The target is the flagellar secretion chaperone FliS from a Gammaproteobacteria bacterium: MSALALKAYRNTALDSRCEDSSKRDLVIMMYDAAIDAIRIAREHALRQERRAVNASTTRALSILSGLRETLDVEKGGSVAAHLNDFYQFLMRRLVRAGASSSTEDLAECQDLLGQVREAWAAIAPQTVGEVNRRMFVVHS

The starting binder is a nanobody, numbered sequentially along its chain: EVQLQASGGGLVQAGGSLRLSCAASRSTKVRYPMGWYRQAPGKQRELVASIKIDGTTNYPDSVKGRFAISRDNAENTVYLQMNSLKPEDTAVYYCNTELLLGGEFWGQGTQVTVSS

Predicted starting complex, target first:
């Protein structure tokens, strides 16, 4: 994900005028981009292409860092706190997995992120606004 | 939905030990934060142990050093090891979990009675 795309995500996610469903869909798009970067890192690890593993892993870490930056952990309640803990945990696992070029550890990271992605996709429309208010820092 | 089943309570003499377990329905690799709470008659429910996704544990001073929470991710089960039990530990013990995107689920309580 380019620096411009990450900036656009941050601006959209932080804008209080955005539709609640649009913010959730943007989160899912960020998850899909990170999952794809991990999948690419796994493919490079199978080919023993260490520099490419590091590059793809770094891209996934950048996306996860962007997701963390939009959280209001001080005012967002338990949802923001739990997501922050999850992102920190996953980023630590991903750093180790990329450094070792371990296809198994990269697959675990991909699977964990995929499970949370599915939780986002399963949110009923009437509760999306509630989750967004708990998670995102609001700018006006 | 997550369904929680707490078990392992019973009657024990002061100074004894018990191990509680809380099994969650449906196996998952995402490790939800889980906790143990207790409620004695006429008192408010209080946290006695929690474990975060990264394995970090937290205990109030009243049980620190005596109680230990642990998690078996393969069986999706959380345990509470209670040592050096005191009559003041007598309560109904509950486990709970909070989902990453909201929602809170509680198990049925299990009675712990510590006789003097």
């Amino acid at each position: 994900m380019s620096a411009l795309a990450l900036k656009a995500y941050r601006n959209t996610a932080l804008d209080s005028r955005c539709e609640d469903s649009s913010k959730r869909d943007l989160v899912i798009m960020m998850y899909d981009a990170a999952i794809d970067a991990i999948r690419i890192a796994r493919e490079h690890a199978l080919r023993q292409e260490r520099r490419a593993v590091n590059a793809s892993t770094t891209r996934a870490l950048s996306i996860l860092s962007g997701l963390r930056e939009t959280l209001d952990v001080e005012k967002g309640g338990s949802v923001a706190a739990h997501l922050n803990d999850f992102y920190q945990f996953l980023m630590r696992r991903l750093v180790r997995a990329g450094a070792s070029s371990s296809t198994e550890d990269l697959a675990e990271c991909q699977d964990l992120l995929g499970q949370v992605r599915e939780a986002w996709a399963a949110i009923a429309p009437q509760t999306v606004g509630e989750v967004n208010r708990r998670m995102f820092v609001v700018h006006s | 939905e997550v369904q929680l089943q707490a078990s392992g309570g019973g009657l024990v003499q002061a100074g004894g030990s018990l191990r509680l377990s809380c099994a969650a329905s449906r196996s998952t690799k995402v490790r939800y934060p889980m906790g143990w709470y207790r409620q004695a008659p006429g008192k408010q429910r209080e946290l006695v142990a929690s474990i975060k996704i990264d394995g970090t544990t937290n205990y109030p001073d009243s049980v620190k050093g005596r109680f230990a929470i642990s998690r078996d991710n393969a069986e999706n089960t959380v345990y509470l090891q209670m040592n050096s039990l005191k009559p003041e530990d007598t309560a109904v013990y509950y486990c709970n979990t909070e989902l990453l995107l909201g929602g809170e689920f509680w198990g049925q309580g299990t009675q712990v009675t510590v006789s003097s």

All structures and binding effects here are computed, not measured.

What does V30F/L100I, in the nanobody's CDR1 and CDR3, do? Predicted affinity is essentially unchanged, so the starting design remains the parent. Ile100 keeps the target's Phe86 and Val116 and trades His82 for Leu83. Phe30 reaches the target's Phe86 and Leu112 but leaves Val116, and CDR1 loses its hydrogen bonds to Gln115 and its salt bridge with Asp111. New packing may offset the lost polar contacts.

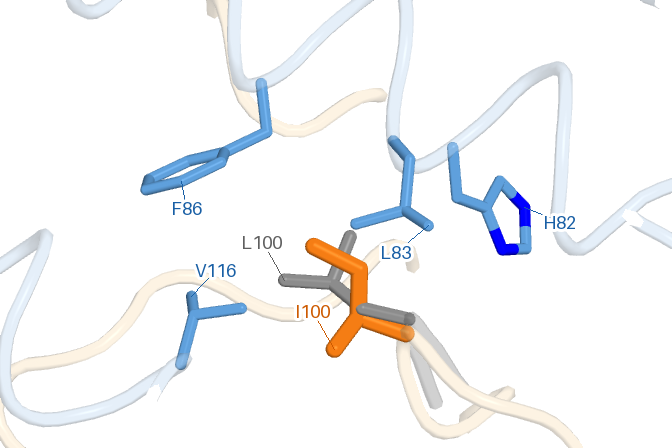
L100I beside the target's His82, Leu83, Phe86 and Val116, with the old side chain gray, the new one orange and target residues blue. The close-ups each come from a single predicted structure, whose polar contacts are dashed; the text goes by what most predictions agree on, which may be fewer bonds.

How does L101E/G102R, in CDR3, compare? It scores below the parent and cannot be placed reliably. The parent's Leu101 lies against the target's Leu83, Ala119, Trp120 and Ile123, while Gly102 only grazes Val79 and Arg134. Glutamate probably suits that nonpolar patch poorly, and the new arginine might be repelled by Arg134.

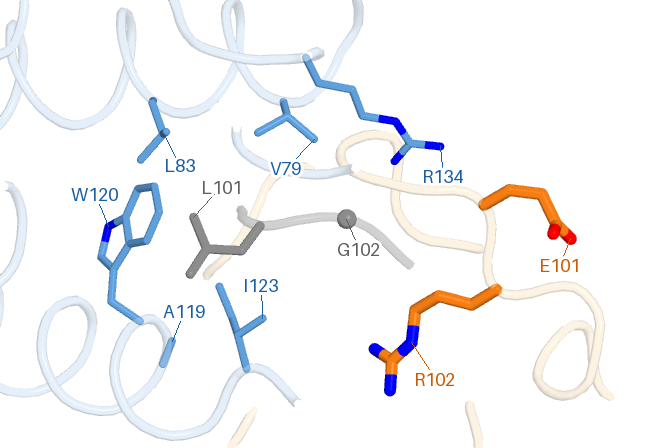
L101E/G102R laid onto the parent's pose, near the target's Leu83, Trp120, Ile123 and Arg134.

What if L100I comes with a CDR2 substitution, as I53L/L100I? Predicted affinity increases, and this design becomes the parent. Leu53 meets the target's Phe86 and Phe89, as isoleucine did, while Ile100 adds Leu83 to His82, Phe86 and Val116. The binder's Tyr32 now touches the target's His82, and its Arg31 no longer sits near the like-charged Arg93. Moving a methyl branch may improve the fit, though neither substitution is tested alone.

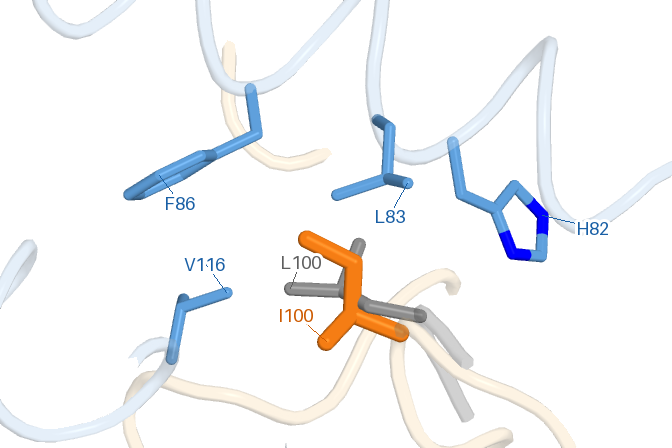
L100I among the target's His82, Leu83, Phe86 and Val116.

What follows from I100S/L101W in CDR3? The design is predicted to bind far more weakly, with no dependable pose. Serine likely gives up much of Ile100's packing on the target's Leu83, Phe86 and Val116, and tryptophan may be too bulky for Leu101's place.

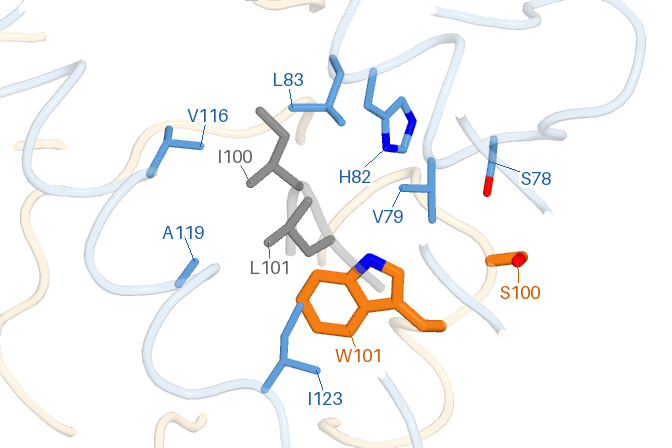
I100S/L101W overlaid on the parent's pose, by the target's His82, Leu83, Val116 and Ile123.

And with both positions aromatic, as I100Y/L101F? The predicted effect is strongly negative, and the binding arrangement is uncertain. The parent's branched side chains both lean on the target's Leu83, where two rigid rings may crowd each other.

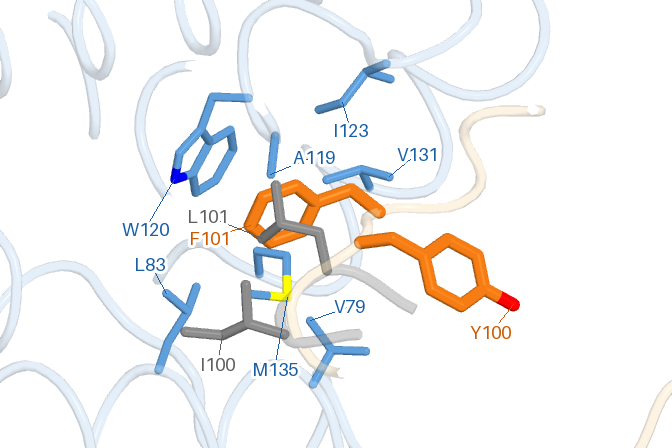
I100Y/L101F with the target's Leu83, Ala119, Trp120 and Ile123.

How does L53Y/E98K, spanning CDR2 and CDR3, fare? It scores far below the parent, without a credible pose. The substitutions replace Leu53, which rests on the target's Phe86 and Phe89, and reverse the charge of Glu98, which touches His82. A cation may be unwelcome beside that histidine, but the ring could also contribute.

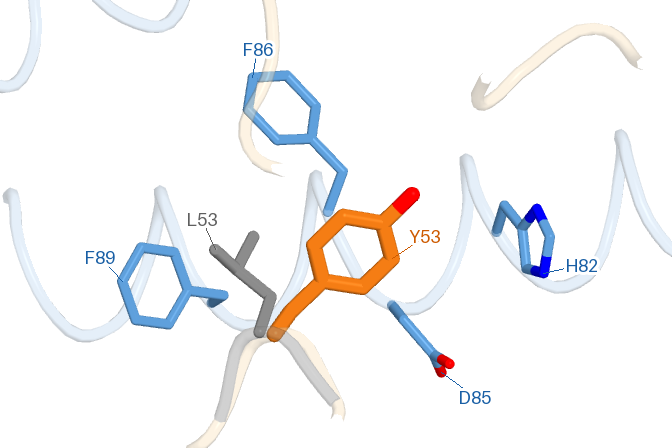
L53Y on the parent's pose, near the target's His82, Asp85, Phe86 and Phe89.

What about V30L/L53V, which lengthens a CDR1 side chain and shortens one in CDR2? Predicted affinity decreases sharply, and no pose is well supported. In the parent, Val30 touches the target's Gln115 and Val116, with a backbone hydrogen bond to the former. At position 53, valine may be too short to cover the target's Phe86 and Phe89, although this pair cannot establish that.

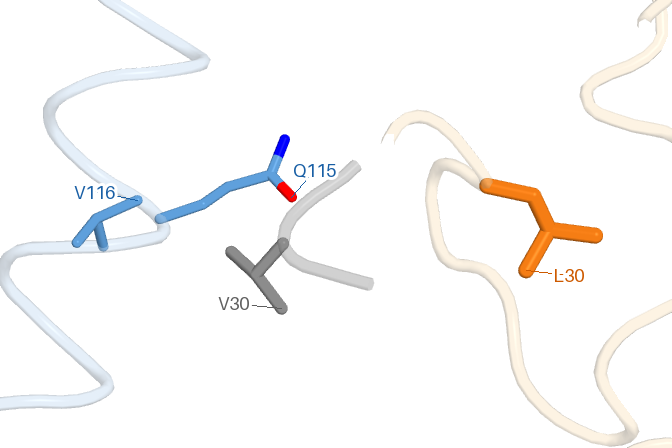
V30L superposed on the parent's pose, beside the target's Gln115 and Val116.

What is the effect of L99T/L101F in CDR3? The modelled interface deteriorates. Position 99 only brushes the target's His82 either way. Phe101 keeps Ala119, Trp120 and Ile123 and reaches Val79 and Val131, but loses Leu83. The binder's Pro33 also leaves the target's His82, and its Lys52 loses a salt bridge with Asp85. The ring seems to fit at the cost of contacts elsewhere.

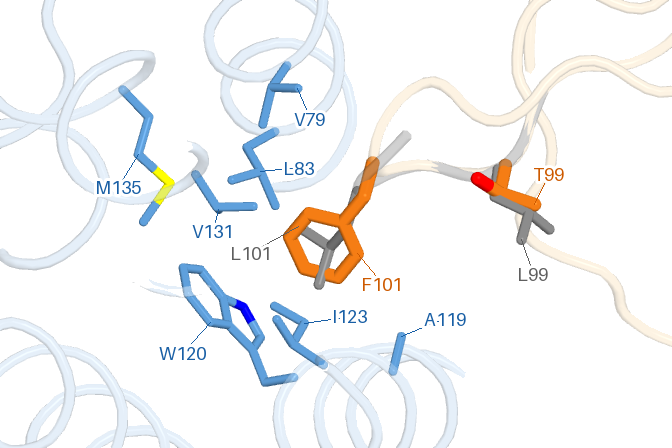
L99T/L101F with the target's Val79, Leu83, Trp120, Ile123 and Val131.

Where does E98K/L101I, also in CDR3, leave the design? It falls far below the parent in score, and its placement is unclear. Lysine near the target's His82 again accompanies a large loss. Isoleucine also branches closer to the backbone than Leu101 does, which may spoil the fit against the target's Leu83 and Trp120.

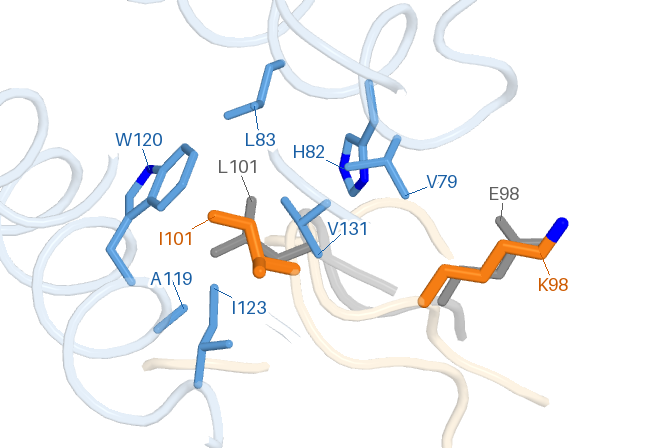
E98K/L101I with the target's His82, Leu83, Trp120 and Ile123.

What does L53I/I100V, in CDR2 and CDR3, bring? The design is predicted to bind more weakly and has no trustworthy pose. It restores the original Ile53 and trims a carbon from Ile100, which plausibly loosens packing around the target's Phe86, a residue both positions touch in the parent.

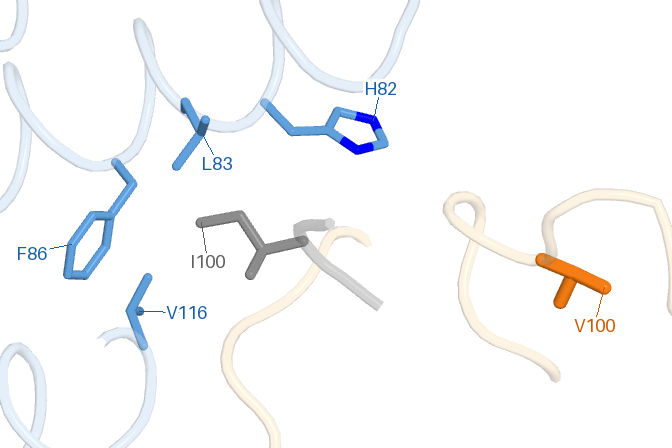
I100V laid onto the parent's pose, by the target's His82, Leu83, Phe86 and Val116.

How do tyrosines in CDR2 and CDR3, L53Y/G102Y, perform? The predicted effect is negative. Tyr53 adds the target's Asp85 to Phe86 and Phe89, Tyr102 reaches Ala119, and the binder's Glu98 gains a hydrogen bond to Ser78. However, the binder's Val30, Tyr32 and Leu101 lose the target's Val116, His82 and Leu83, respectively. The new contacts apparently fail to repay those losses.

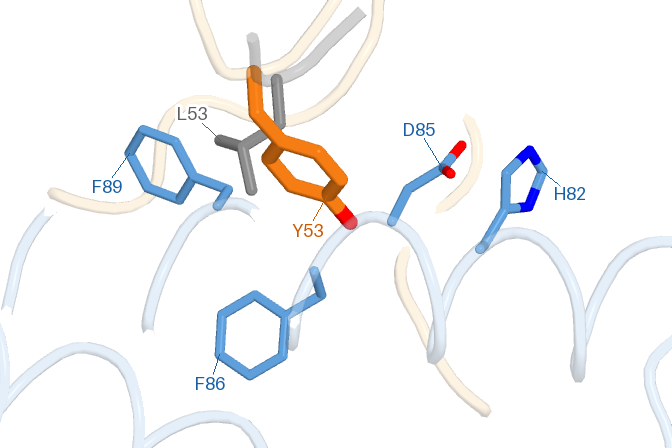
L53Y beside the target's His82, Asp85, Phe86 and Phe89.

What happens with Y32W/L101I, in CDR1 and CDR3? Predicted affinity decreases greatly, and the model settles on no firm arrangement. Tryptophan enlarges the ring that meets the target's His82 and removes its hydroxyl. Both designs with Ile101 fare badly, suggesting that shape matters there, though each carries another substitution.

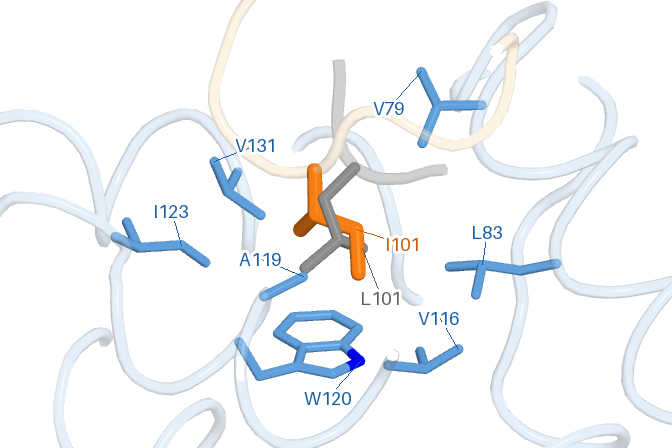
L101I with the target's Leu83, Ala119, Trp120 and Ile123.

How does D54R/L101E, in CDR2 and CDR3, score? It comes in below the parent, its pose unresolved. The binder's Asp54 has little contact with the target, only skimming Phe89, so the contacts say little about arginine there. The likelier cost is again putting glutamate on Leu101's hydrophobic patch.

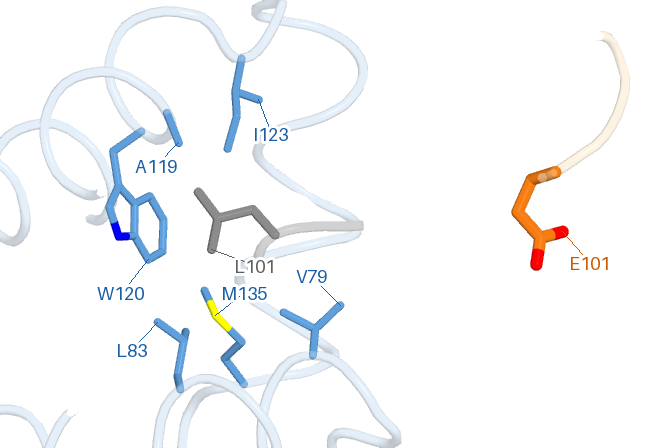
L101E overlaid on the parent's pose, near the target's Leu83, Ala119, Trp120 and Ile123.

What of I100S/L101Y in CDR3? The design is predicted to bind much more weakly and cannot be positioned with confidence. As with I100S/L101W, a small polar residue and a large ring replace the aliphatic pair, probably leaving the target's Val116 poorly covered and crowding the area near Ile123.

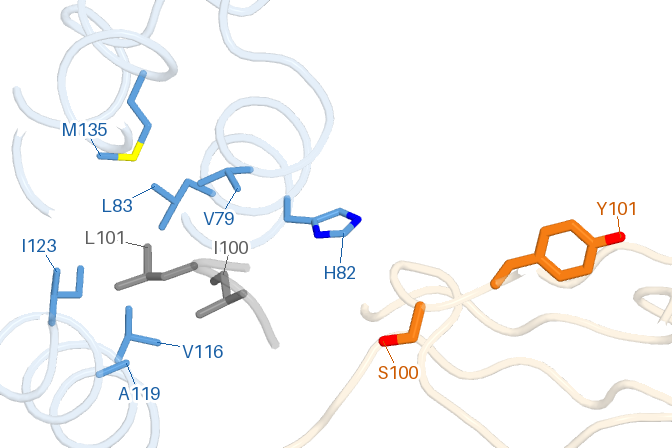
I100S/L101Y on the parent's pose, by the target's Leu83, Val116, Ala119 and Ile123.

What does V30L/P33S do in CDR1? The modelled interface improves, making this the new parent. Leu30 gives up the target's Gln115, including the backbone hydrogen bond, but keeps Val116 and gains Phe86 and Leu112. Ser33 has no lasting contact where proline touched His82, and the binder's Ile100 and Leu101 lose the target's His82 and Ile123, respectively. Leucine's hydrophobic reach or a more flexible loop could explain the gain. Either way, V30L alone seems unlikely to account for the earlier loss with V30L/L53V.

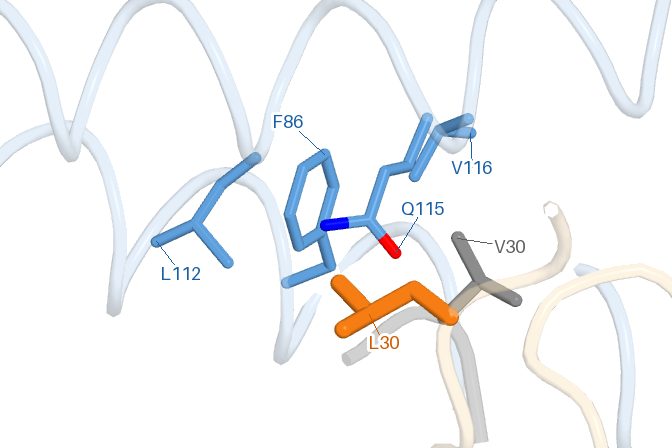
V30L among the target's Phe86, Leu112, Gln115 and Val116.

What comes of D54H/E98S, in CDR2 and CDR3? It scores far above the parent and is carried forward, with a shifted pose. His54 retains the contact with the target's Phe89 that Asp54 makes in this parent, adds Leu112 and hydrogen-bonds to Asp85. Ser98 scarcely reaches the target's His82, which glutamate lay against. The binder's Tyr32 now meets the target's Phe86 and hydrogen-bonds to its backbone, while Leu53 leaves Phe86 and Leu30 exchanges Phe86 and Leu112 for Ala119. Replacing a carboxylate with a hydrogen-bond donor near the target's Asp85 makes chemical sense, but the two substitutions share the credit.

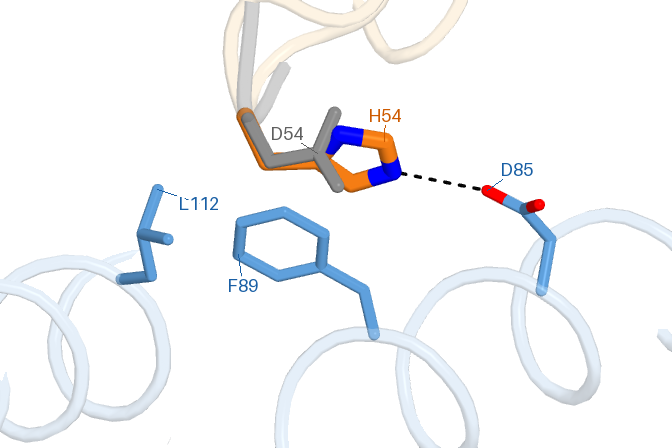
D54H with the old binder laid onto the new pose, near the target's Asp85, Phe89 and Leu112.

This last design, V30L/P33S/I53L/D54H/E98S/L100I, is the best overall and scores far above the start, with a confidently predicted interface: EVQLQASGGGLVQAGGSLRLSCAASRSTKLRYSMGWYRQAPGKQRELVASIKLHGTTNYPDSVKGRFAISRDNAENTVYLQMNSLKPEDTAVYYCNTSLILGGEFWGQGTQVTVSS

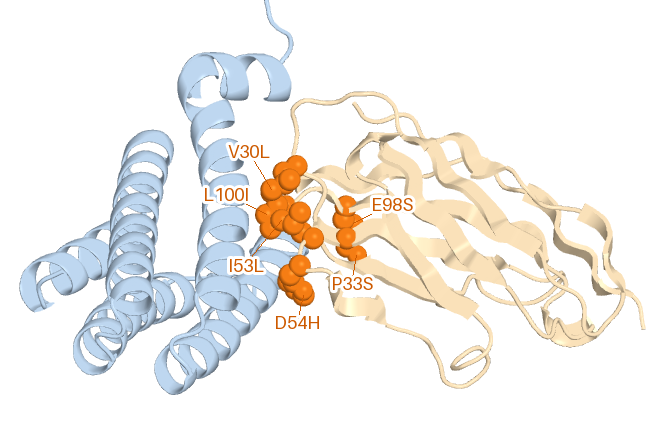
The final complex, with the target pale blue, the binder pale orange and side chains that differ from the start as orange spheres.

The predictions favor branched aliphatic side chains against the hydrophobic face of these FliS helices. The binder's Ile100 covers the target's His82, Leu83 and Val116, and its Leu101 covers Leu83, Ala119, Trp120 and Ile123. Leucine also suits binder position 30, against the target's Gln115, Val116 and Ala119, and position 53, against Leu112.

Around the target's Asp85, the predictions favor polar partners: a salt bridge from the binder's Lys52 and hydrogen bonds from its Tyr32 and His54. Those two rings also pack, Tyr32 on the target's His82 and Phe86, and His54 on Phe89 and Leu112. Binder positions 33 and 98 can be small and make little contact.

The predictions disfavor replacing Leu101, whether with a charge, a ring or isoleucine. They also weigh against serine, valine or tyrosine at binder position 100, valine or tyrosine at 53, and lysine at 98. Since substitutions come in pairs, these warnings describe combinations more securely than single residues.